Side-chain replacements in a minibinder against a YtkA-like domain

The target was a YtkA-like domain-containing protein from Gemmataceae.

Target sequence: MSRVLWSILSIAAIALTGCGSGPKLHPLSGKVLFNDAPVAPKDGEIAFVEFTADKGAGNTSAHLPRGTIGPDGTYTVSTNNQPGIEAGAWTVRVVYNKPDEAGLKKSAYAPPLSLIAAKYSDFGASGFKVTAGPDAPKAPDFKVSSK

Starting minibinder sequence: SIEELRAAVARQFPTKGARRKLHNMLWIRMMELIKKGEEEGLTPEEEAELKLIKAIMEIIKDLNQ

A model of the two together, with the target as the first chain:
Amino acid sequence: MSRVLWSILSIAAIALTGCGSGPKLHPLSGKVLFNDAPVAPKDGEIAFVEFTADKGAGNTSAHLPRGTIGPDGTYTVSTNNQPGIEAGAWTVRVVYNKPDEAGLKKSAYAPPLSLIAAKYSDFGASGFKVTAGPDAPKAPDFKVSSK
Amino acid sequence: SIEELRAAVARQFPTKGARRKLHNMLWIRMMELIKKGEEEGLTPEEEAELKLIKAIMEIIKDLNQ
């Protein structure tokens, strides 16, 4: 309990002294299409885009920025709960899945069922790339399908 | 305690649909932690997080019966 109070005070002191430090984040938003229509997650479904640094293109970031896909198929990227993404080249994957109701009757750990082909959820196979920066606030549309 | 966790899950996620969405989110996080553990190992905080996730998934299965 006293450690929690001390940690709060330490965080406040660090924030005051660290103003202007840390990576510069740039806005990035976009849209995901499923079978040429905007992704529209239903109850229990999860949809997001995730980014990993394209190290072959010189991006050395260790962060995994993510954007939750909303009901109109759009997302806005955050890094560690802060709006935006570091400049550079990024490889992208899309996750879109639903609960496996039959599997959940048998196992508490039943994997959810992907609504999209597995390649789109694999950074190495998705084929999705984006360059982020001050002049590129909008990603190209990412098109996914069940096949 | 397990009983306190069960009560909290039932209170915060009172419908089967809400618990299904929670399970889906937890499964994704669980796989991220498992993969990190295989590649780099987990911190004690991450080990505790993984244990908590598994306990909540067991509670969800029990509540949804």

All structures and effects on binding described here were computed, and none was tested by experiment.

The first candidate carried Lys54→Ala/Glu58→Arg in the binder's third helix. Both original residues lay against target Tyr109, and Glu58 also hydrogen-bonded to it and touched target Ala108. Per the model, the pair probably impaired recognition, so the starting sequence remained the working design. Both new residues still met the tyrosine, Arg58 with a hydrogen bond, but position 58 lost Ala108 and binder Met30 lost Tyr109. Thinner packing around this target loop may have been responsible.

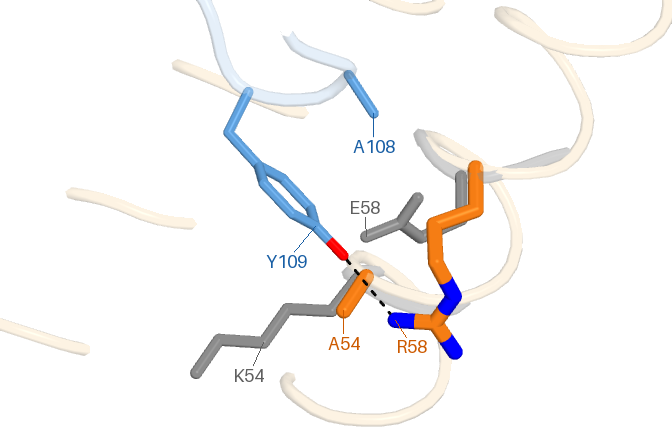
Lys54→Ala/Glu58→Arg beside target Ala108 and Tyr109, with old side chains in gray, new ones in orange and target residues in blue. In every panel, a dashed line is a polar contact in that particular model; a bond that most other predictions lack is treated as absent in the text.

Ile28→Lys/Glu58→Ala altered the same glutamate along with a second-helix isoleucine that rested on target Ile46 and Phe48. As a result, much of the predicted affinity was lost. The binder could not be placed reliably. Burying a charge against hydrophobic strand residues was a plausible cause, although neither replacement was tried alone.

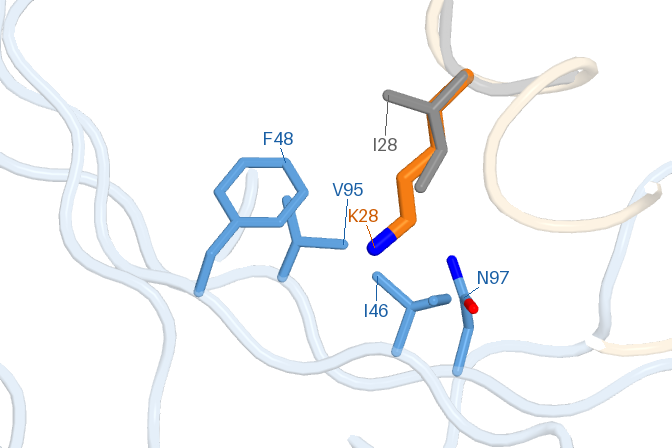
Ile28→Lys laid onto the working design's pose, with target Ile46, Phe48, Val95 and Asn97.

Met57→Glu/Glu58→Gly changed adjacent third-helix residues that both contacted target Tyr109. Given these replacements, the binder was expected to bind far worse. No dependable pose emerged. Glutamate may have been a poor substitute for methionine beside the aromatic ring, and glycine may have loosened the helix.

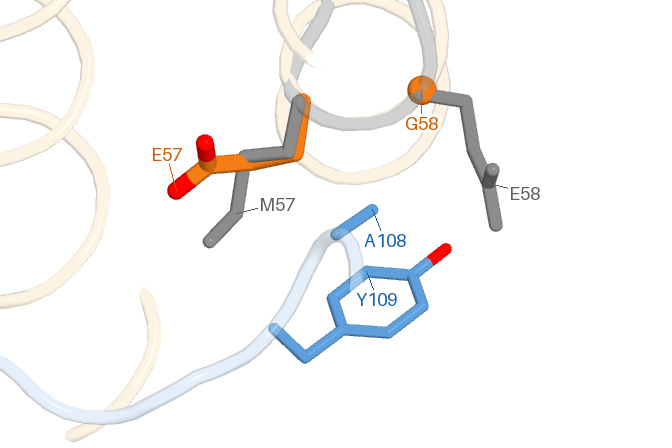
Met57→Glu/Glu58→Gly laid onto the working design's pose, with target Ala108 and Tyr109.

The next candidate was Ile28→Thr/Glu32→Asp. One turn beyond Ile28 and its hydrophobic partners, binder Glu32 formed a salt bridge with target Arg66 while lying near the like charge of target Glu50. The model indicated that recognition probably suffered. Asp32 kept the bridge, whereas Thr28 reached target Phe48 but not Ile46, which suggested, without isolating it, a cost from the smaller, more polar threonine.

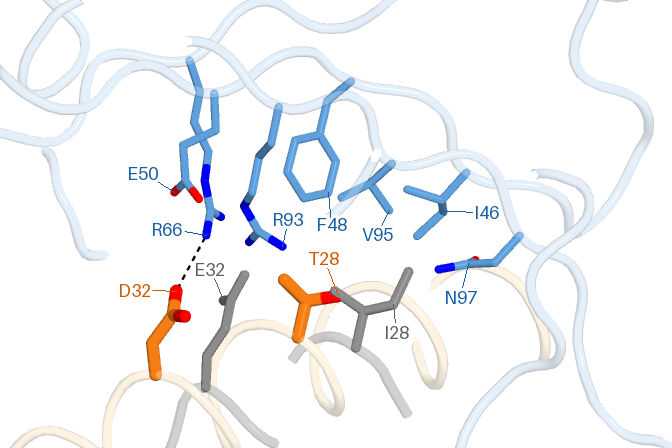
Ile28→Thr/Glu32→Asp with target Ile46, Phe48, Glu50 and Arg66 among the surrounding residues.

Lys21→Arg/Asn24→Lys fell earlier in the second helix. Lys21 lay against target Gly44 and Ile46, while Asn24 touched target Ile46 and Pro112 and hydrogen-bonded to target Asn97 and the Gly44 backbone. These replacements led to a large loss of computed affinity. There was no trustworthy pose to inspect, but a long, charged lysine may not have fitted the space that asparagine had occupied.

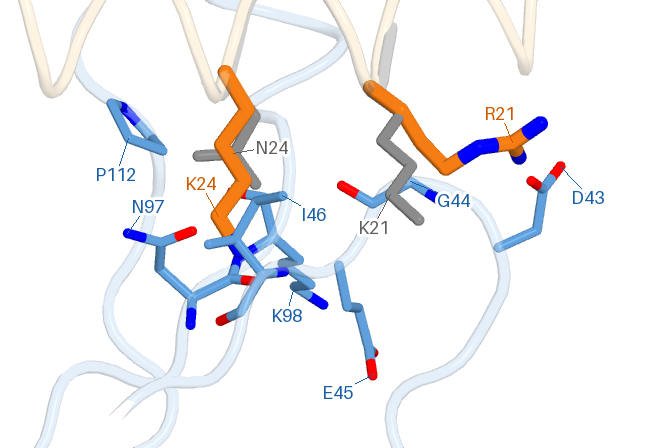
Lys21→Arg/Asn24→Lys laid onto the working design's pose, near target Gly44, Ile46, Asn97 and Pro112.

Arg20→Ala/Lys54→Arg changed the lysine beside target Tyr109 and a second-helix arginine that touched target Pro99 and formed a salt bridge with target Glu101. With this pair, the binder was predicted to bind about as before, and the working design was unchanged. Ala20 retained only Pro99, and Arg54 stayed on the tyrosine. The salt bridge thus appeared dispensable, unless Arg54 offset its loss.

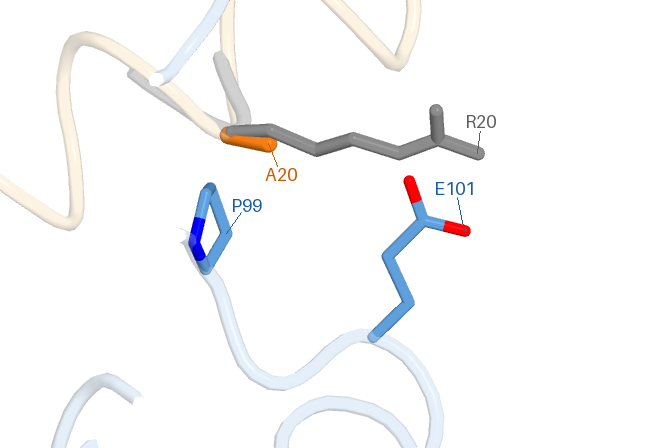
Arg20→Ala beside target Pro99 and Glu101.

Asn24→Leu/Glu32→Asp replaced the binder's hydrogen-bonding partner for target Gly44 and Asn97 and shortened the acid paired with target Arg66. Per the model, recognition probably remained intact, and the candidate was not adopted. In a shifted pose, Leu24 lay against target Ile46, Lys98, Pro99 and Pro112, and binder Ile28 gained target Val95. Asp32, still near target Glu50, paired with target Arg93 instead. New nonpolar contact may have compensated for the missing hydrogen bonds.

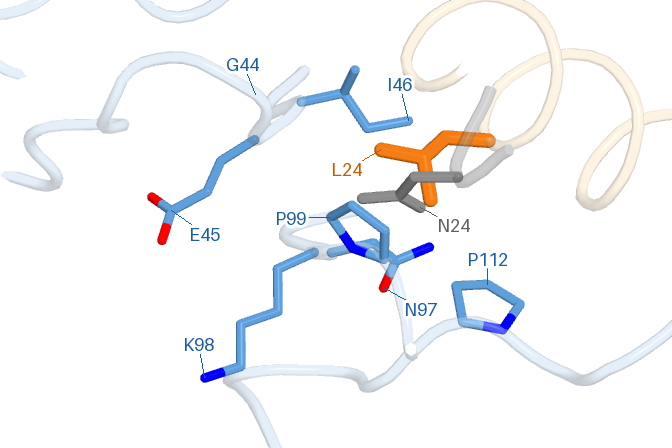
Asn24→Leu with target Gly44, Ile46, Asn97, Lys98, Pro99 and Pro112.

Lys21→Ala/Lys54→Leu removed the binder lysine next to target Gly44 and Ile46 and the one next to target Tyr109. Predicted affinity was neither appreciably gained nor lost, so the working design stood. Ala21 touched only Gly44, and Leu54 kept Tyr109, although binder Met30 lost it. Neither positive charge seemed essential.

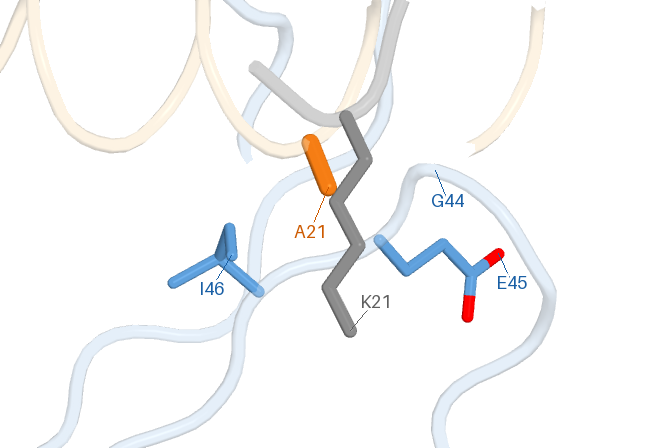
Lys21→Ala beside target Gly44, Glu45 and Ile46.

Lys54→Met changed that neighbor of target Tyr109 on its own. Given methionine there, the binder was expected to bind much the same, and the replacement was not kept. Met54 lay against the tyrosine and added a hydrogen bond to it involving the backbone. Methionine presumably offered a surface similar to the hydrocarbon portion of lysine.

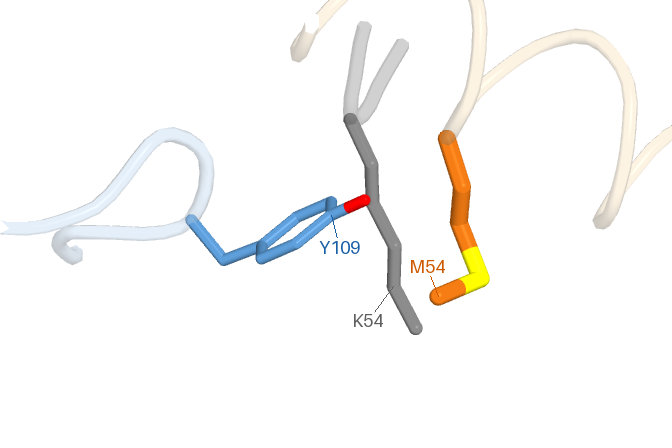
Lys54→Met beside target Tyr109.

Lys21→Asn put a short amide where lysine had spanned target Gly44 and Ile46. According to the model, this probably weakened recognition. Asn21 kept only Ile46, and binder Asn24 lost its hydrogen bond to the Gly44 backbone, while binder Phe13 picked up target Ile8. Since alanine had been tolerated in a pair and had kept Gly44, disengagement from that loop was a likelier cause than loss of charge.

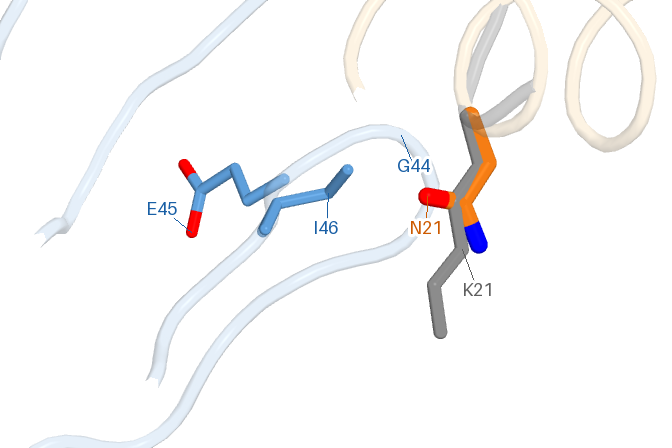
Lys21→Asn with target Gly44, Glu45 and Ile46, the earlier binder laid onto the new pose.

Glu32→Ala removed the binder carboxylate that paired with target Arg66 close to target Glu50. As a result, modeled affinity fell. Ala32 made no lasting contact with the target, suggesting that the salt bridge had been worth more than any relief from the neighboring negative charge.

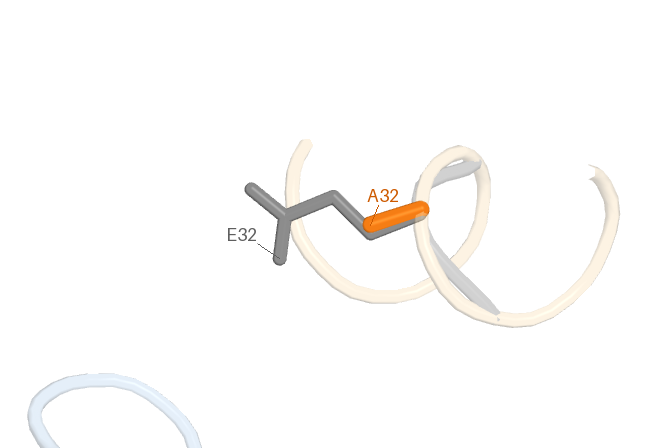
Glu32→Ala, the earlier binder laid onto the new pose, with no target residue near enough to be drawn.

Glu32→Asn exchanged the same partner of target Arg66 for a neutral, polar side chain. With asparagine, the binder was predicted to bind worse. Asn32 also failed to engage the target consistently. Because aspartate had preserved a salt bridge in both its candidates, this position appeared to need negative charge rather than polarity alone.

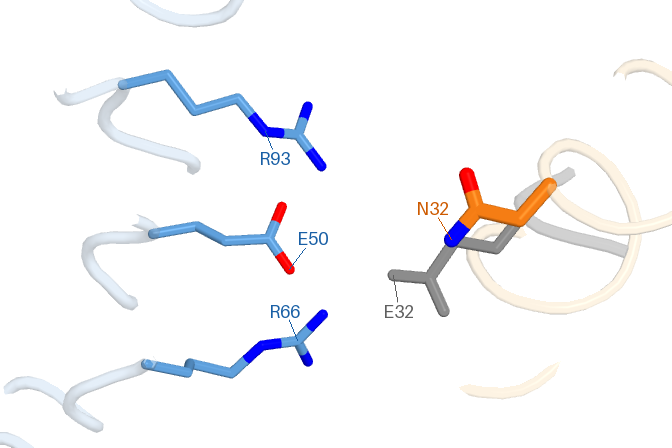
Glu32→Asn with target Glu50, Arg66 and Arg93.

Lys54→Asp reversed the charge of the binder residue lying along target Tyr109. Per the model, it probably impaired recognition severely. Asp54 nevertheless touched the tyrosine and hydrogen-bonded to it, and binder Ala8 gained target Leu5, so the contacts did not explain the loss. Unlike the tolerated arginine, leucine and methionine, aspartate offers little nonpolar surface and favors helices poorly, and it may also have repelled binder Glu58 one turn away.

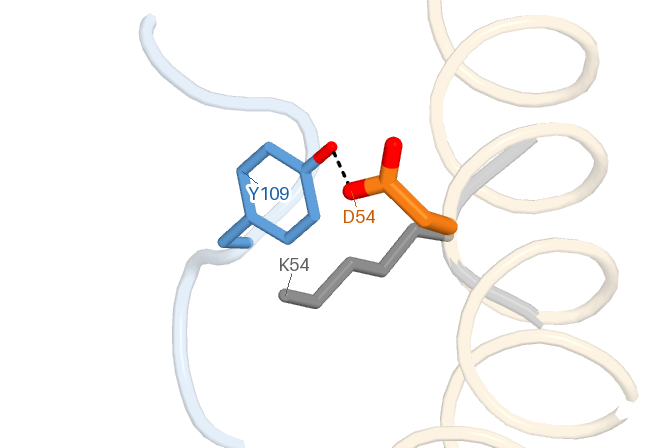
Lys54→Asp beside target Tyr109, the earlier binder laid onto the new pose.

Arg20→Tyr/Glu58→Pro replaced the arginine that met target Pro99 and Glu101 and the glutamate that met target Ala108 and Tyr109. As a result, predicted affinity was gained, and this candidate became the working design. The pose shifted, with Tyr20 covering target Pro99, Glu101 and Leu104, and Pro58 resting on Ala108 and Tyr109 without the former hydrogen bond. Binder Lys54 gained a backbone hydrogen bond with Tyr109 and binder Lys61 reached target Leu104 and Lys105, while binder Lys21 lost target Ile46. The broad aromatic ring may have improved packing, and proline, which usually disturbs a helix, may have reseated the third helix against the target. Their contributions could not be separated.

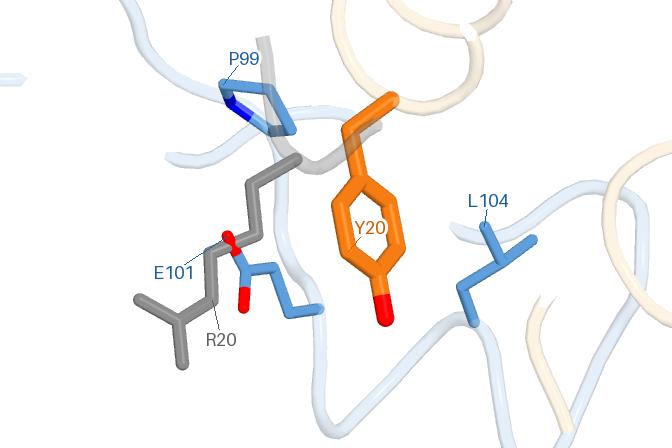
Arg20→Tyr with target Pro99, Glu101 and Leu104.

On this background, His23→Tyr/Met30→Leu altered the second helix, where His23 touched target Leu104 and hydrogen-bonded to the backbone of target Ala108, and Met30 lay against target Tyr109. Given this pair, the binder was expected to bind worse than the working design. Tyr23 spread over target Leu104, Ala108, Tyr109 and Ala110, bonding to the backbone of both alanines, and binder Lys21 regained target Ile46. However, Leu30 had no stable partner, binder Asn24 lost its hydrogen bond to target Asn97, and binder Ile28 lost Ile46. These losses may have outweighed what the larger ring added.

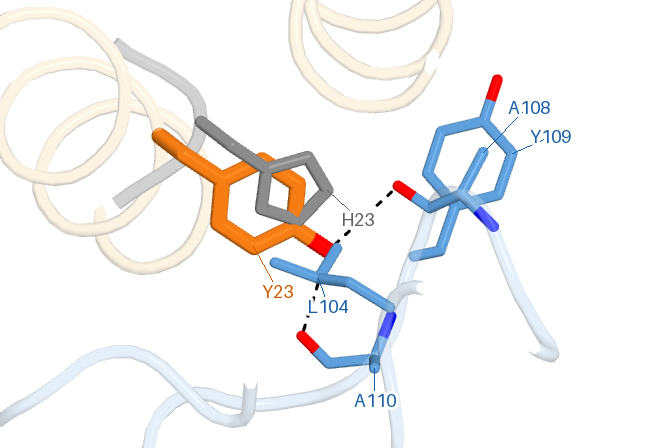
His23→Tyr with target Leu104, Ala108, Tyr109 and Ala110.

Met25→Leu changed a second-helix residue that rested on target Ile46. Per the model, it probably enhanced recognition, and it joined Tyr20 and Pro58 in the working design. Leu25 kept Ile46, and binder Lys21 regained it as binder Ile28 lost it. Binder Asn24 settled against target Asn97 but gave up its hydrogen bond to target Gly44. These exchanges did not clearly explain the gain, although the less flexible, helix-favoring leucine may have made the same contact at a lower entropic cost.

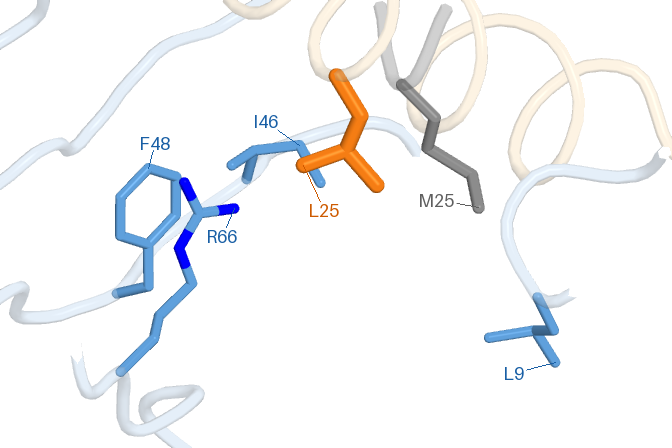
Met25→Leu with target Leu9, Ile46, Phe48 and Arg66.

The best design overall therefore carried Arg20→Tyr/Met25→Leu/Glu58→Pro. It was predicted to bind far better than the starting minibinder, and its interface was modeled with confidence.

Final sequence: SIEELRAAVARQFPTKGARYKLHNLLWIRMMELIKKGEEEGLTPEEEAELKLIKAIMPIIKDLNQ

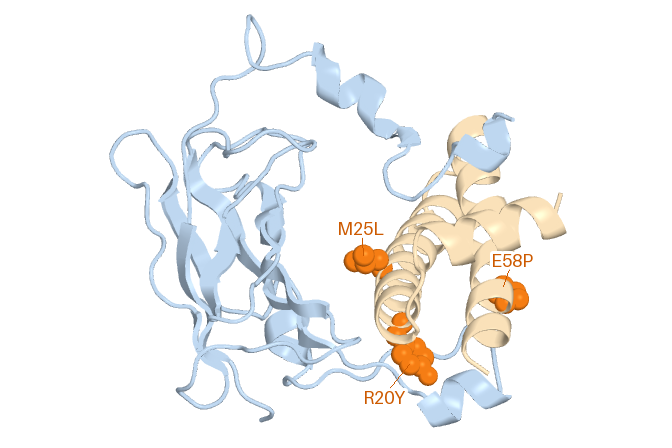
The whole final complex, with the target in pale blue, the binder in pale orange and the side chains introduced by Arg20→Tyr/Met25→Leu/Glu58→Pro as orange spheres.

Taken together, the predictions favored a binder that surrounded target Tyr109 with nonpolar surface, supplied by Met30, Met57, Pro58 and a sizable side chain at position 54, where lysine, arginine, leucine and methionine all appeared acceptable. Binder His23, Trp27 and Lys61 hydrogen-bonded to the nearby target backbone, and Trp27 also lay against target Pro111 and Pro112, although neither Trp27 nor Lys61 was varied. Tyrosine at binder position 20, spanning target Pro99 to Leu104, was favored in combination with Pro58.

Against the target's strands, the predictions favored hydrophobic side chains, with binder Leu25 on Ile46 and binder Ile28 on Phe48. Binder position 24 accepted asparagine or, in one pair, leucine, and position 21 fared best when it stayed in touch with target Gly44. An acid was preferred at position 32, though its salt bridge was absent from the final model. The replacements most clearly to avoid were aspartate at 54, asparagine at 21, and alanine or asparagine at 32. On the weaker evidence of paired changes, the predictions also disfavored lysine at 24, lysine or threonine at 28, glutamate at 57 with glycine at 58, alanine at 54 with arginine at 58, and tyrosine at 23 with leucine at 30.